Researcher: The target is a putative secreted Zn-dependent protease from Hymenobacteraceae, possibly one domain of it: MSLSFISLWLSTLLFSPSPAAKPEPKPAAVEASVSMIPWSGQKRLTWDDFAGSPASENQHHALTSTNMEMKVKCEKNQLKFRVEAVFNPRESWTKNRKSAALLAHEQLHFDLTELHARMLRKRLAELPNACSRGAADLNRYANEAFTNWHKEQDLYDSQCHHGLDKARQQEWVENVAARLLELEQYAS

The starting nanobody, numbered sequentially along its chain, is: QVQLVESGGGLVQAGDSLRLSCAASGRTSSIRIAAWFRQAPGKEREFVAAIRWSDGNTYYADSVRGRFTISKDNAKNTVNLRMNSLKSEDTAIYYCAAIHFSLLDNFDIAGFYGYWGQGTQVTVSS

Computed backbone of the complex, before any changes:
Amino acid sequence: MSLSFISLWLSTLLFSPSPAAKPEPKPAAVEASVSMIPWSGQKRLTWDDFAGSPASENQHHALTSTNMEMKVKCEKNQLKFRVEAVFNPRESWTKNRKSAALLAHEQLHFDLTELHARMLRKRLAELPNACSRGAADLNRYANEAFTNWHKEQDLYDSQCHHGLDKARQQEWVENVAARLLELEQYAS
Amino acid sequence: QVQLVESGGGLVQAGDSLRLSCAASGRTSSIRIAAWFRQAPGKEREFVAAIRWSDGNTYYADSVRGRFTISKDNAKNTVNLRMNSLKSEDTAIYYCAAIHFSLLDNFDIAGFYGYWGQGTQVTVSS
Repeated sequence: MSLSFISLWLSTLLFSPSPAAKPEPKPAAVEASVSMIPWSGQKRLTWDDFAGSPASENQHHALTSTNMEMKVKCEKNQLKFRVEAVFNPRESWTKNRKSAALLAHEQLHFDLTELHARMLRKRLAELPNACSRGAADLNRYANEAFTNWHKEQDLYDSQCHHGLDKARQQEWVENVAARLLELEQYAS
Repeated sequence: QVQLVESGGGLVQAGDSLRLSCAASGRTSSIRIAAWFRQAPGKEREFVAAIRWSDGNTYYADSVRGRFTISKDNAKNTVNLRMNSLKSEDTAIYYCAAIHFSLLDNFDIAGFYGYWGQGTQVTVSS
């Protein structure tokens, strides 16, 4: 089973509007079976993964739908768990399929999700007796992880101005990469 | 955060039916498991039924299997417990509970449930 907080982070790219363009054909509806994408250190997102339709009223240029999915069971009184950072193609969209900088900004939302998933995996691995009297700690750890994850996602967009502050964006990229490496043993 | 509020409790006769409802509000899209627990006076809280959001599969305590039905209504953000053929031993405070993470097994572990309602009293007289 998964612990899912569907977290929607909006990116604003405040560039001058393009000249009026010819209407493009409406893209085919995304099939209901488009699968969630697990985070990978080897394969980055591409704009083809953003299969959703942009909201017409939304001023942001892209939206990344990412989540931590936590699945647990008790087996022989031992907690077995899996925490997955996932990206939802149907709920993710872009108005600008040509911007590599915007894509890098959206990718870091996903990288942050994996970072927090690694921190949660670490805490869960250290949790004693979660299948009996310790199950309340399980809920507290999960809730703290989601709270901290949301806070850092919001801070990232705030400090980077949704990707428009290139110097801050680069600082975040380097910081998250270093922290992911520090927690590499908790990759799934 | 999720808030849960139960309703539908009351006094009934053995053999009667009763329907409990649990209204969820807040970040309800995050719910992955919802359940009913109950607690009779002087006893420990016990599992009654659960429903998994991803596939709608249901799970029941042996003492209620065949008599109780758990269901969800996504449009109203409610989780319902229809209780048929009530017995005096069904007398308890009934609690709605929820988890924001998935369970592959062990739906009866109360500690996994991070959100709880205030409870609604069900009394079954003989």

Modeller: All structures and outcomes here come from computed predictions, not from measurements of affinity.

Researcher: What happens with R52M and G111V? The binder's Arg52, in CDR2, grazes target Met1, and Gly111, in CDR3, makes a backbone hydrogen bond to target Asn139.

Modeller: This variant is predicted to bind worse than the start. Met52 has no lasting contact, and Val111 loses the hydrogen bond, only brushing target Ala135 and Ala136. A branched side chain may sit awkwardly against that helix, though either replacement could be responsible.

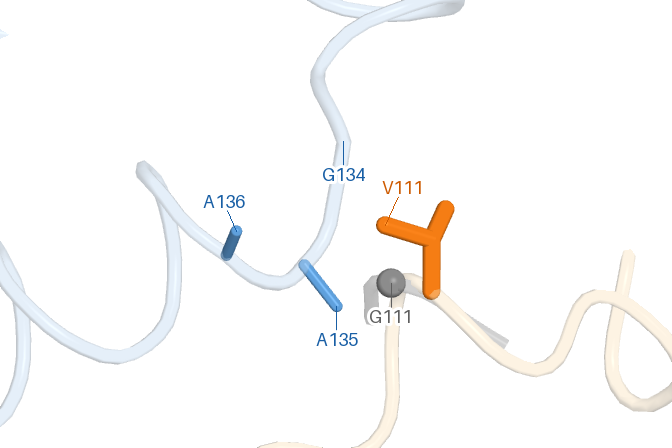
G111V near target Ala135 and Ala136, with the old side chain gray, the new one orange and target residues blue. Each close-up shows one of several predicted models, with close polar atoms joined by dashes; a bond that most other predictions lack is treated as absent in the text.

Researcher: And R32F with N106V? Arg32, in CDR1, rests against target Ser4. Asn106, in CDR3, contacts target Cys74 and hydrogen-bonds to its backbone.

Modeller: The modelled interface deteriorates sharply, leaving no reliable pose to inspect. Valine's side chain cannot make that hydrogen bond, and phenylalanine removes a charge, but their effects cannot be separated.

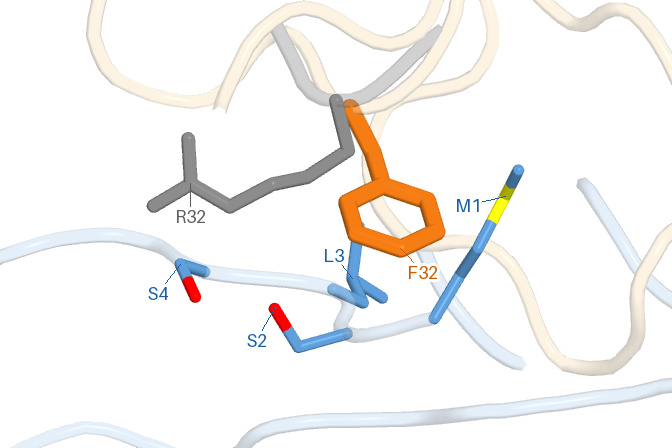
R32F overlaid on the starting pose, beside target Met1 to Ser4.

Researcher: What about F101W and F112V, both in CDR3? Phe101 lies against target Leu3, Met70, Val72 and Leu138. Phe112 meets target Val72, Cys74, Ala135 and Leu138, and its backbone bonds to Asn139.

Modeller: Predicted binding is far worse, with no dependable placement. Both rings cover a hydrophobic patch between strand and helix, so tryptophan might crowd it, or valine might leave a gap.

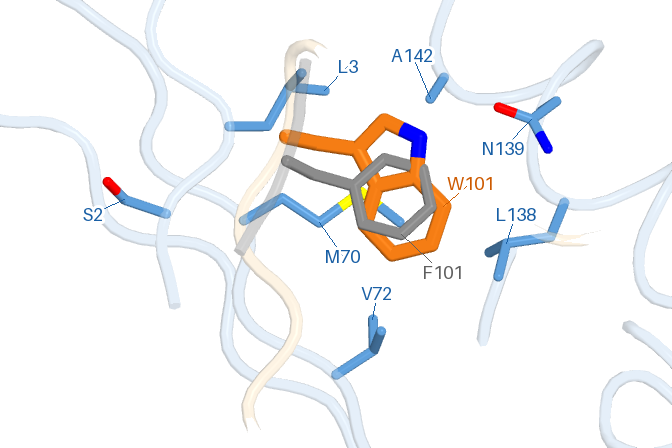
F101W overlaid on the starting pose, with target Met70, Val72 and Leu138.

Researcher: Take S102I and Y115Q in CDR3. Ser102 touches target Ser2 and pairs backbone to backbone with Met70 and Val72. Tyr115 skims target Asn143.

Modeller: The modelled interface deteriorates. The binder shifts, Ile102 keeps only the Met70 bond, Gln115 has no stable contact, and binder Leu104 leaves target Lys73. Isoleucine's bulk may disturb the pairing with the target strand.

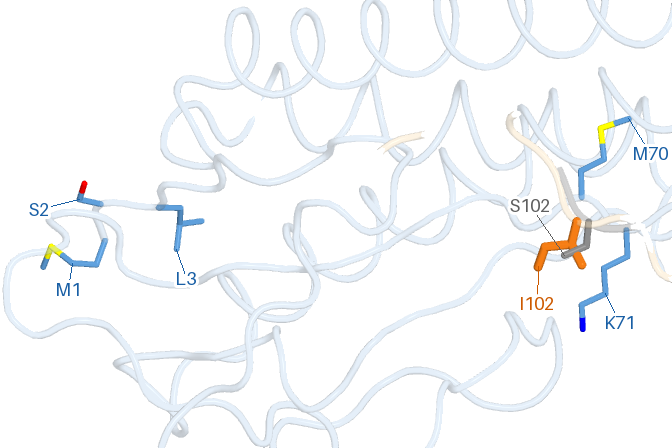
S102I near target Ser2, Met70 and Lys71.

Researcher: How do F112L and Y113F fare? Phe112 occupies the hydrophobic patch, and its neighbour Tyr113 has marginal contact with target Asn139.

Modeller: The variant is predicted to bind far worse, and its pose is uncertain. Both variants lacking Phe112 fare this way, suggesting that smaller aliphatic groups cannot substitute for its ring, although each carries another replacement.

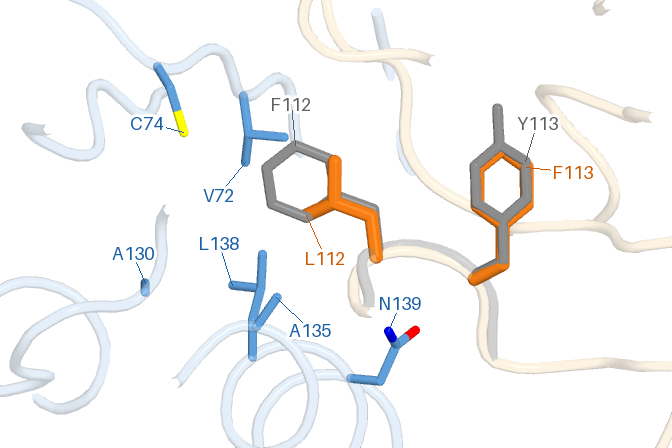
F112L and Y113F overlaid on the starting pose, with target Val72, Cys74, Leu138 and Asn139.

Researcher: What of I33T with G111A? Ile33, in CDR1, has no persistent target contact, while Gly111 has its bond to target Asn139.

Modeller: The modelled interface improves, making this the current lead. Thr33 stays off the target, and Ala111 settles against target Ala135. In the shifted pose, binder Arg27 hydrogen-bonds to target His150, Arg32 forms a salt bridge with target Glu69, and Leu104 gains packing against target Val72. A methyl group may suit the helix surface, but Thr33 could also reshape CDR1.

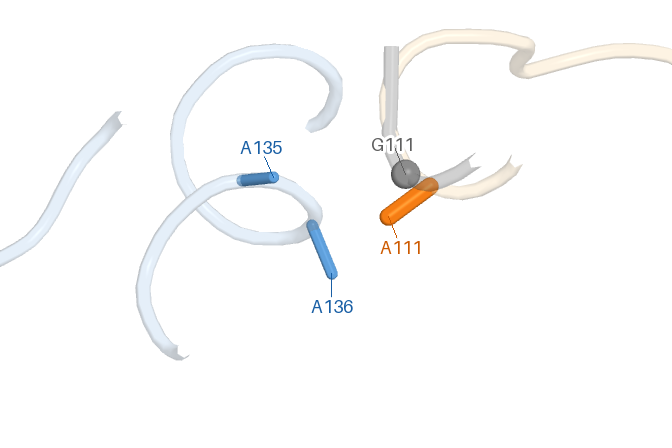
G111A beside target Ala135 and Ala136.

Researcher: From that lead, what about S54G and L104V? Ser54, in CDR2, has no regular target contact. Leu104 lies along target Lys71, Val72 and Lys73, pairing with the Val72 backbone.

Modeller: Predicted binding is worse. Gly54 remains uninvolved, and Val104 keeps the backbone bond but loses packing against Val72, perhaps through shorter reach. As the pose shifts, binder Phe112 gains target Val72 and Leu79, while Ser102 leaves target Lys71 and Ala111 leaves target Ala135.

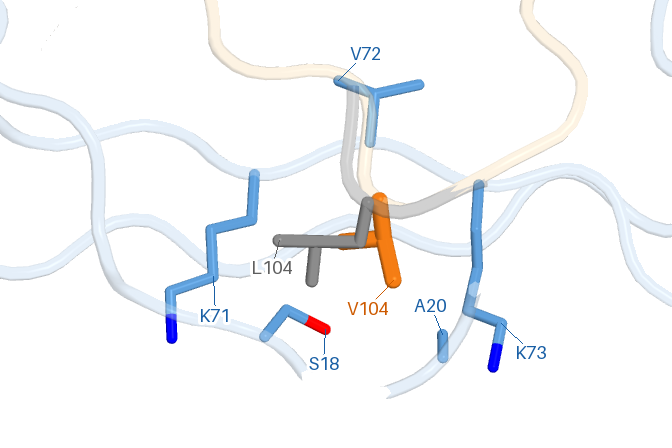
L104V with target Lys71, Val72 and Lys73, the old binder overlaid on the new pose.

Researcher: And R32M with D55L? Arg32 has the salt bridge to target Glu69, and Asp55, in CDR2, makes no steady contact.

Modeller: Here the modelled interface deteriorates greatly. Met32 rests against target Ser4, and Leu55 finds no partner. The binder moves, gaining some contacts but losing packing against target Ala135 and Ala142. Losing the charge pair is a plausible cause, though it is not tested alone.

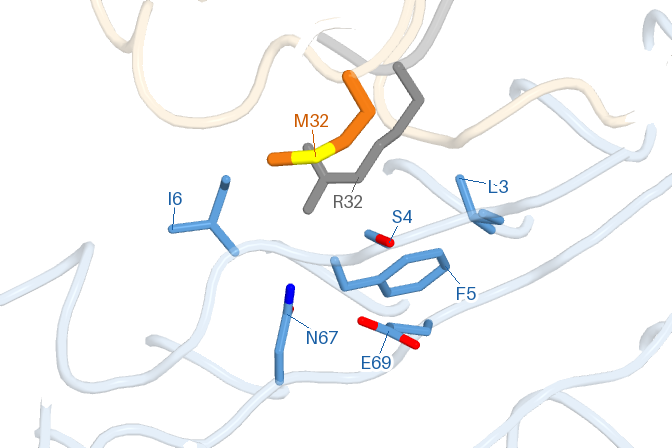
R32M near target Ser4 and Glu69.

Researcher: Consider S29V and A111L. Ser29, in CDR1, has no lasting contact, and Ala111 sits against target Ala135.

Modeller: Predicted binding is about the same, so the current lead stays. Val29 remains free, and Leu111 grazes target Ser132, Ala135 and Ala136. The pose shifts and loses the bonds to target His150 and Glu69, while binder Phe101 trades target Ala142 for Asn139. The contacts do not explain why these losses are tolerated.

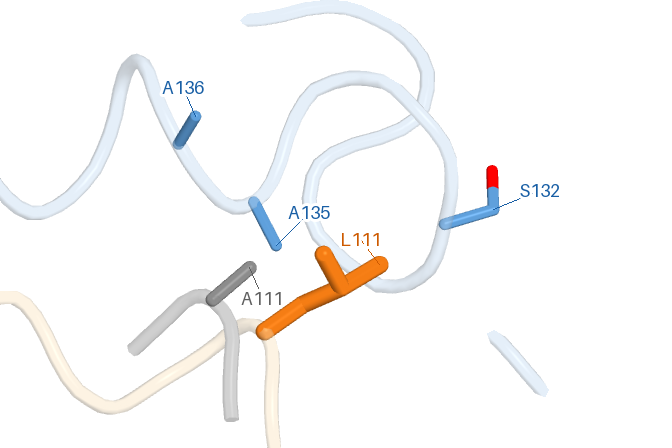
A111L beside target Ser132, Ala135 and Ala136.

Researcher: What do I31G and L104I do? Ile31, in CDR1, has no consistent target contact, and Leu104 spans target Lys71 to Lys73.

Modeller: This pair is predicted to bind worse, in a different pose. Gly31 makes no steady contact, and Ile104 retains the backbone bond but packs only against Lys71. Like valine, isoleucine branches next to the backbone, which may fit here less well than leucine. Both variants also introduce a glycine, however, which could loosen a loop.

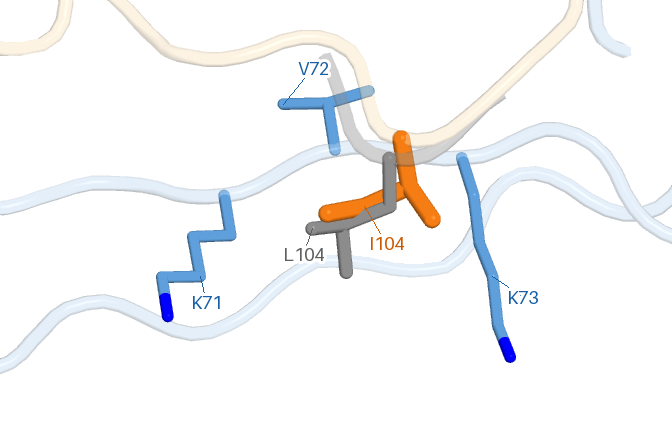
L104I alongside target Lys71, Val72 and Lys73.

Researcher: How about F101Y and D105N in CDR3? Phe101 now contacts target Met70, Val72, Leu138 and Ala142, while Asp105 brushes target Val72 and Lys73.

Modeller: The variant is predicted to bind better and becomes the current lead. Tyr101 keeps those contacts and adds target Asn139. Asn105 lies against Lys73 and takes over the bond to the target's Cys74 backbone from Asn106. Binder Ser30 gains target Phe146, and Phe112 exchanges Cys74 and Leu138 for Leu79. An amide can donate a hydrogen bond where aspartate cannot, which may help, but neither replacement is isolated.

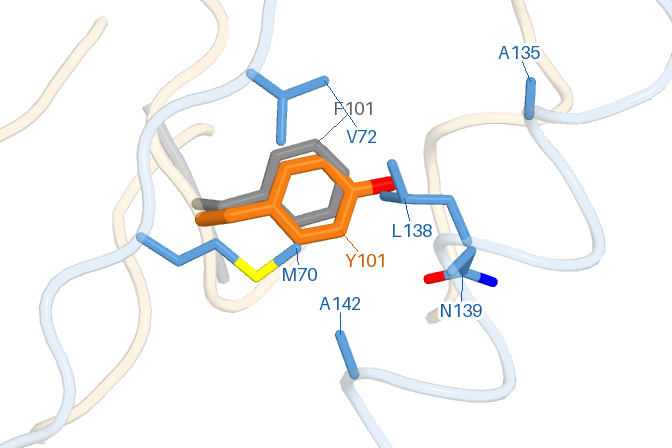
F101Y among target Met70, Val72, Leu138, Asn139 and Ala142.

Researcher: And R27L alone? Arg27, in CDR1, lies against target His150, hydrogen-bonds to it and forms a salt bridge with target Asp154.

Modeller: The modelled interface improves, and Leu27 joins the current lead. It keeps only the packing against His150, so those polar bonds appear dispensable. Exposed salt bridges often contribute little, and leucine may cover the histidine ring with less cost in lost flexibility and hydration.

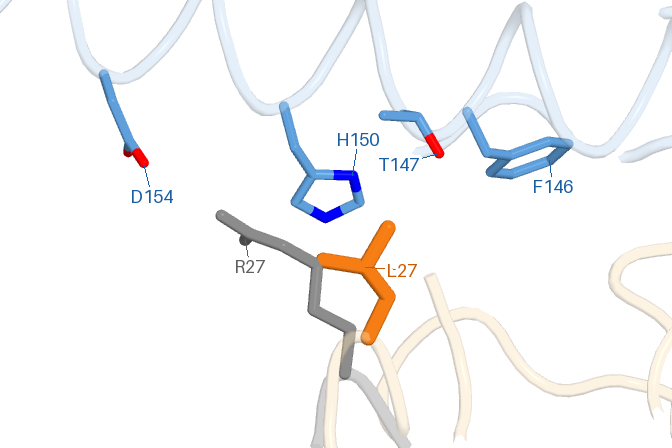
R27L near target His150 and Asp154.

Researcher: What follows from H100D and A111S in CDR3? His100 rests against target Asn143 and Phe146, and Ala111's backbone now bonds to target Asn139.

Modeller: Predicted binding becomes much worse. Asp100 has no stable contact, and Ser111 loses the bond, merely skimming the helix. The shifted binder regains contacts with target Cys74 and Leu138, but Leu27 and Ser30 leave target His150 and Phe146. A carboxylate probably suits Phe146 less than a ring does, though Ser111 may contribute.

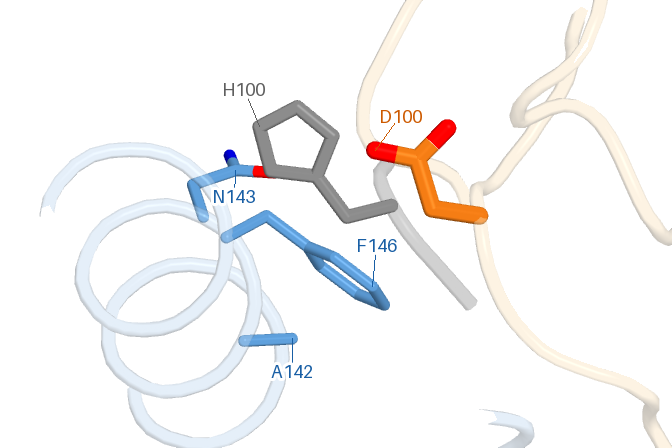
H100D near target Ala142, Asn143 and Phe146.

Researcher: What about S102V by itself? Ser102 pairs with the backbone of target Met70 and Val72 and touches Lys71.

Modeller: The modelled interface deteriorates substantially. Val102 keeps all those contacts, yet the binder shifts and CDR1 loses target His150, Phe146 and Glu69. Together with the isoleucine variant, this suggests that a branched hydrophobic group here upsets the binder's seating.

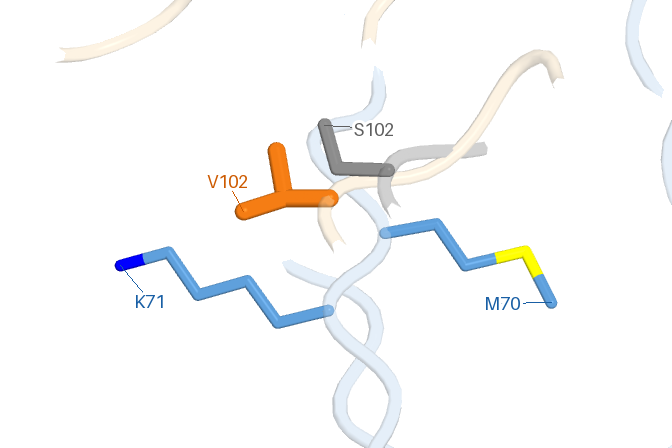
S102V beside target Met70 and Lys71.

Researcher: And Y101A? Tyr101 contacts target Met70, Val72, Leu138, Asn139 and Ala142.

Modeller: Predicted binding is essentially unchanged, and the current lead keeps tyrosine. Ala101 touches only Met70 and Val72, while a shift lets binder Ser30 hydrogen-bond to target Asn67. Despite its many contacts, the ring appears unnecessary in this design.

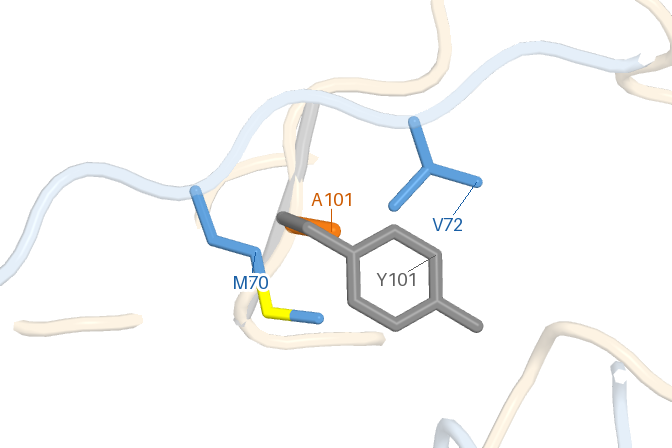
Y101A with target Met70 and Val72, the old binder overlaid on the new pose.

Researcher: Which design is best overall?

Modeller: The one carrying R27L, I33T, F101Y, D105N and G111A. It is predicted to bind far better than the start, with a confidently modelled interface: QVQLVESGGGLVQAGDSLRLSCAASGLTSSIRTAAWFRQAPGKEREFVAAIRWSDGNTYYADSVRGRFTISKDNAKNTVNLRMNSLKSEDTAIYYCAAIHYSLLNNFDIAAFYGYWGQGTQVTVSS

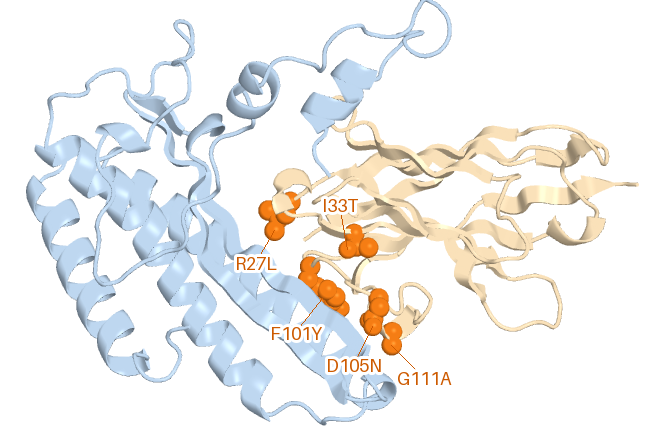
The final complex, with the target pale blue, the binder pale orange and side chains differing from the start as orange spheres.

Researcher: What does this target want from a binder?

Modeller: The predictions favor a CDR3 that pairs with the target strand from Met70 to Cys74, using small Ser102, Leu104 and the amide of Asn105. They favor aromatic Phe112 against target Val72, Leu79 and Ala135, and His100 against target Asn143 and Phe146. Position 101 accepts tyrosine or alanine, and alanine suits 111, although leucine seems tolerated. In CDR1, they favor hydrophobic Leu27 against target His150 and positive Arg32 opposite target Glu69.

The clearest thing to avoid is valine at 102. From paired replacements, and so with less certainty, the predictions also disfavor isoleucine at 102, valine or isoleucine at 104, smaller aliphatic residues at 112, aspartate at 100 and removing the charge at 32.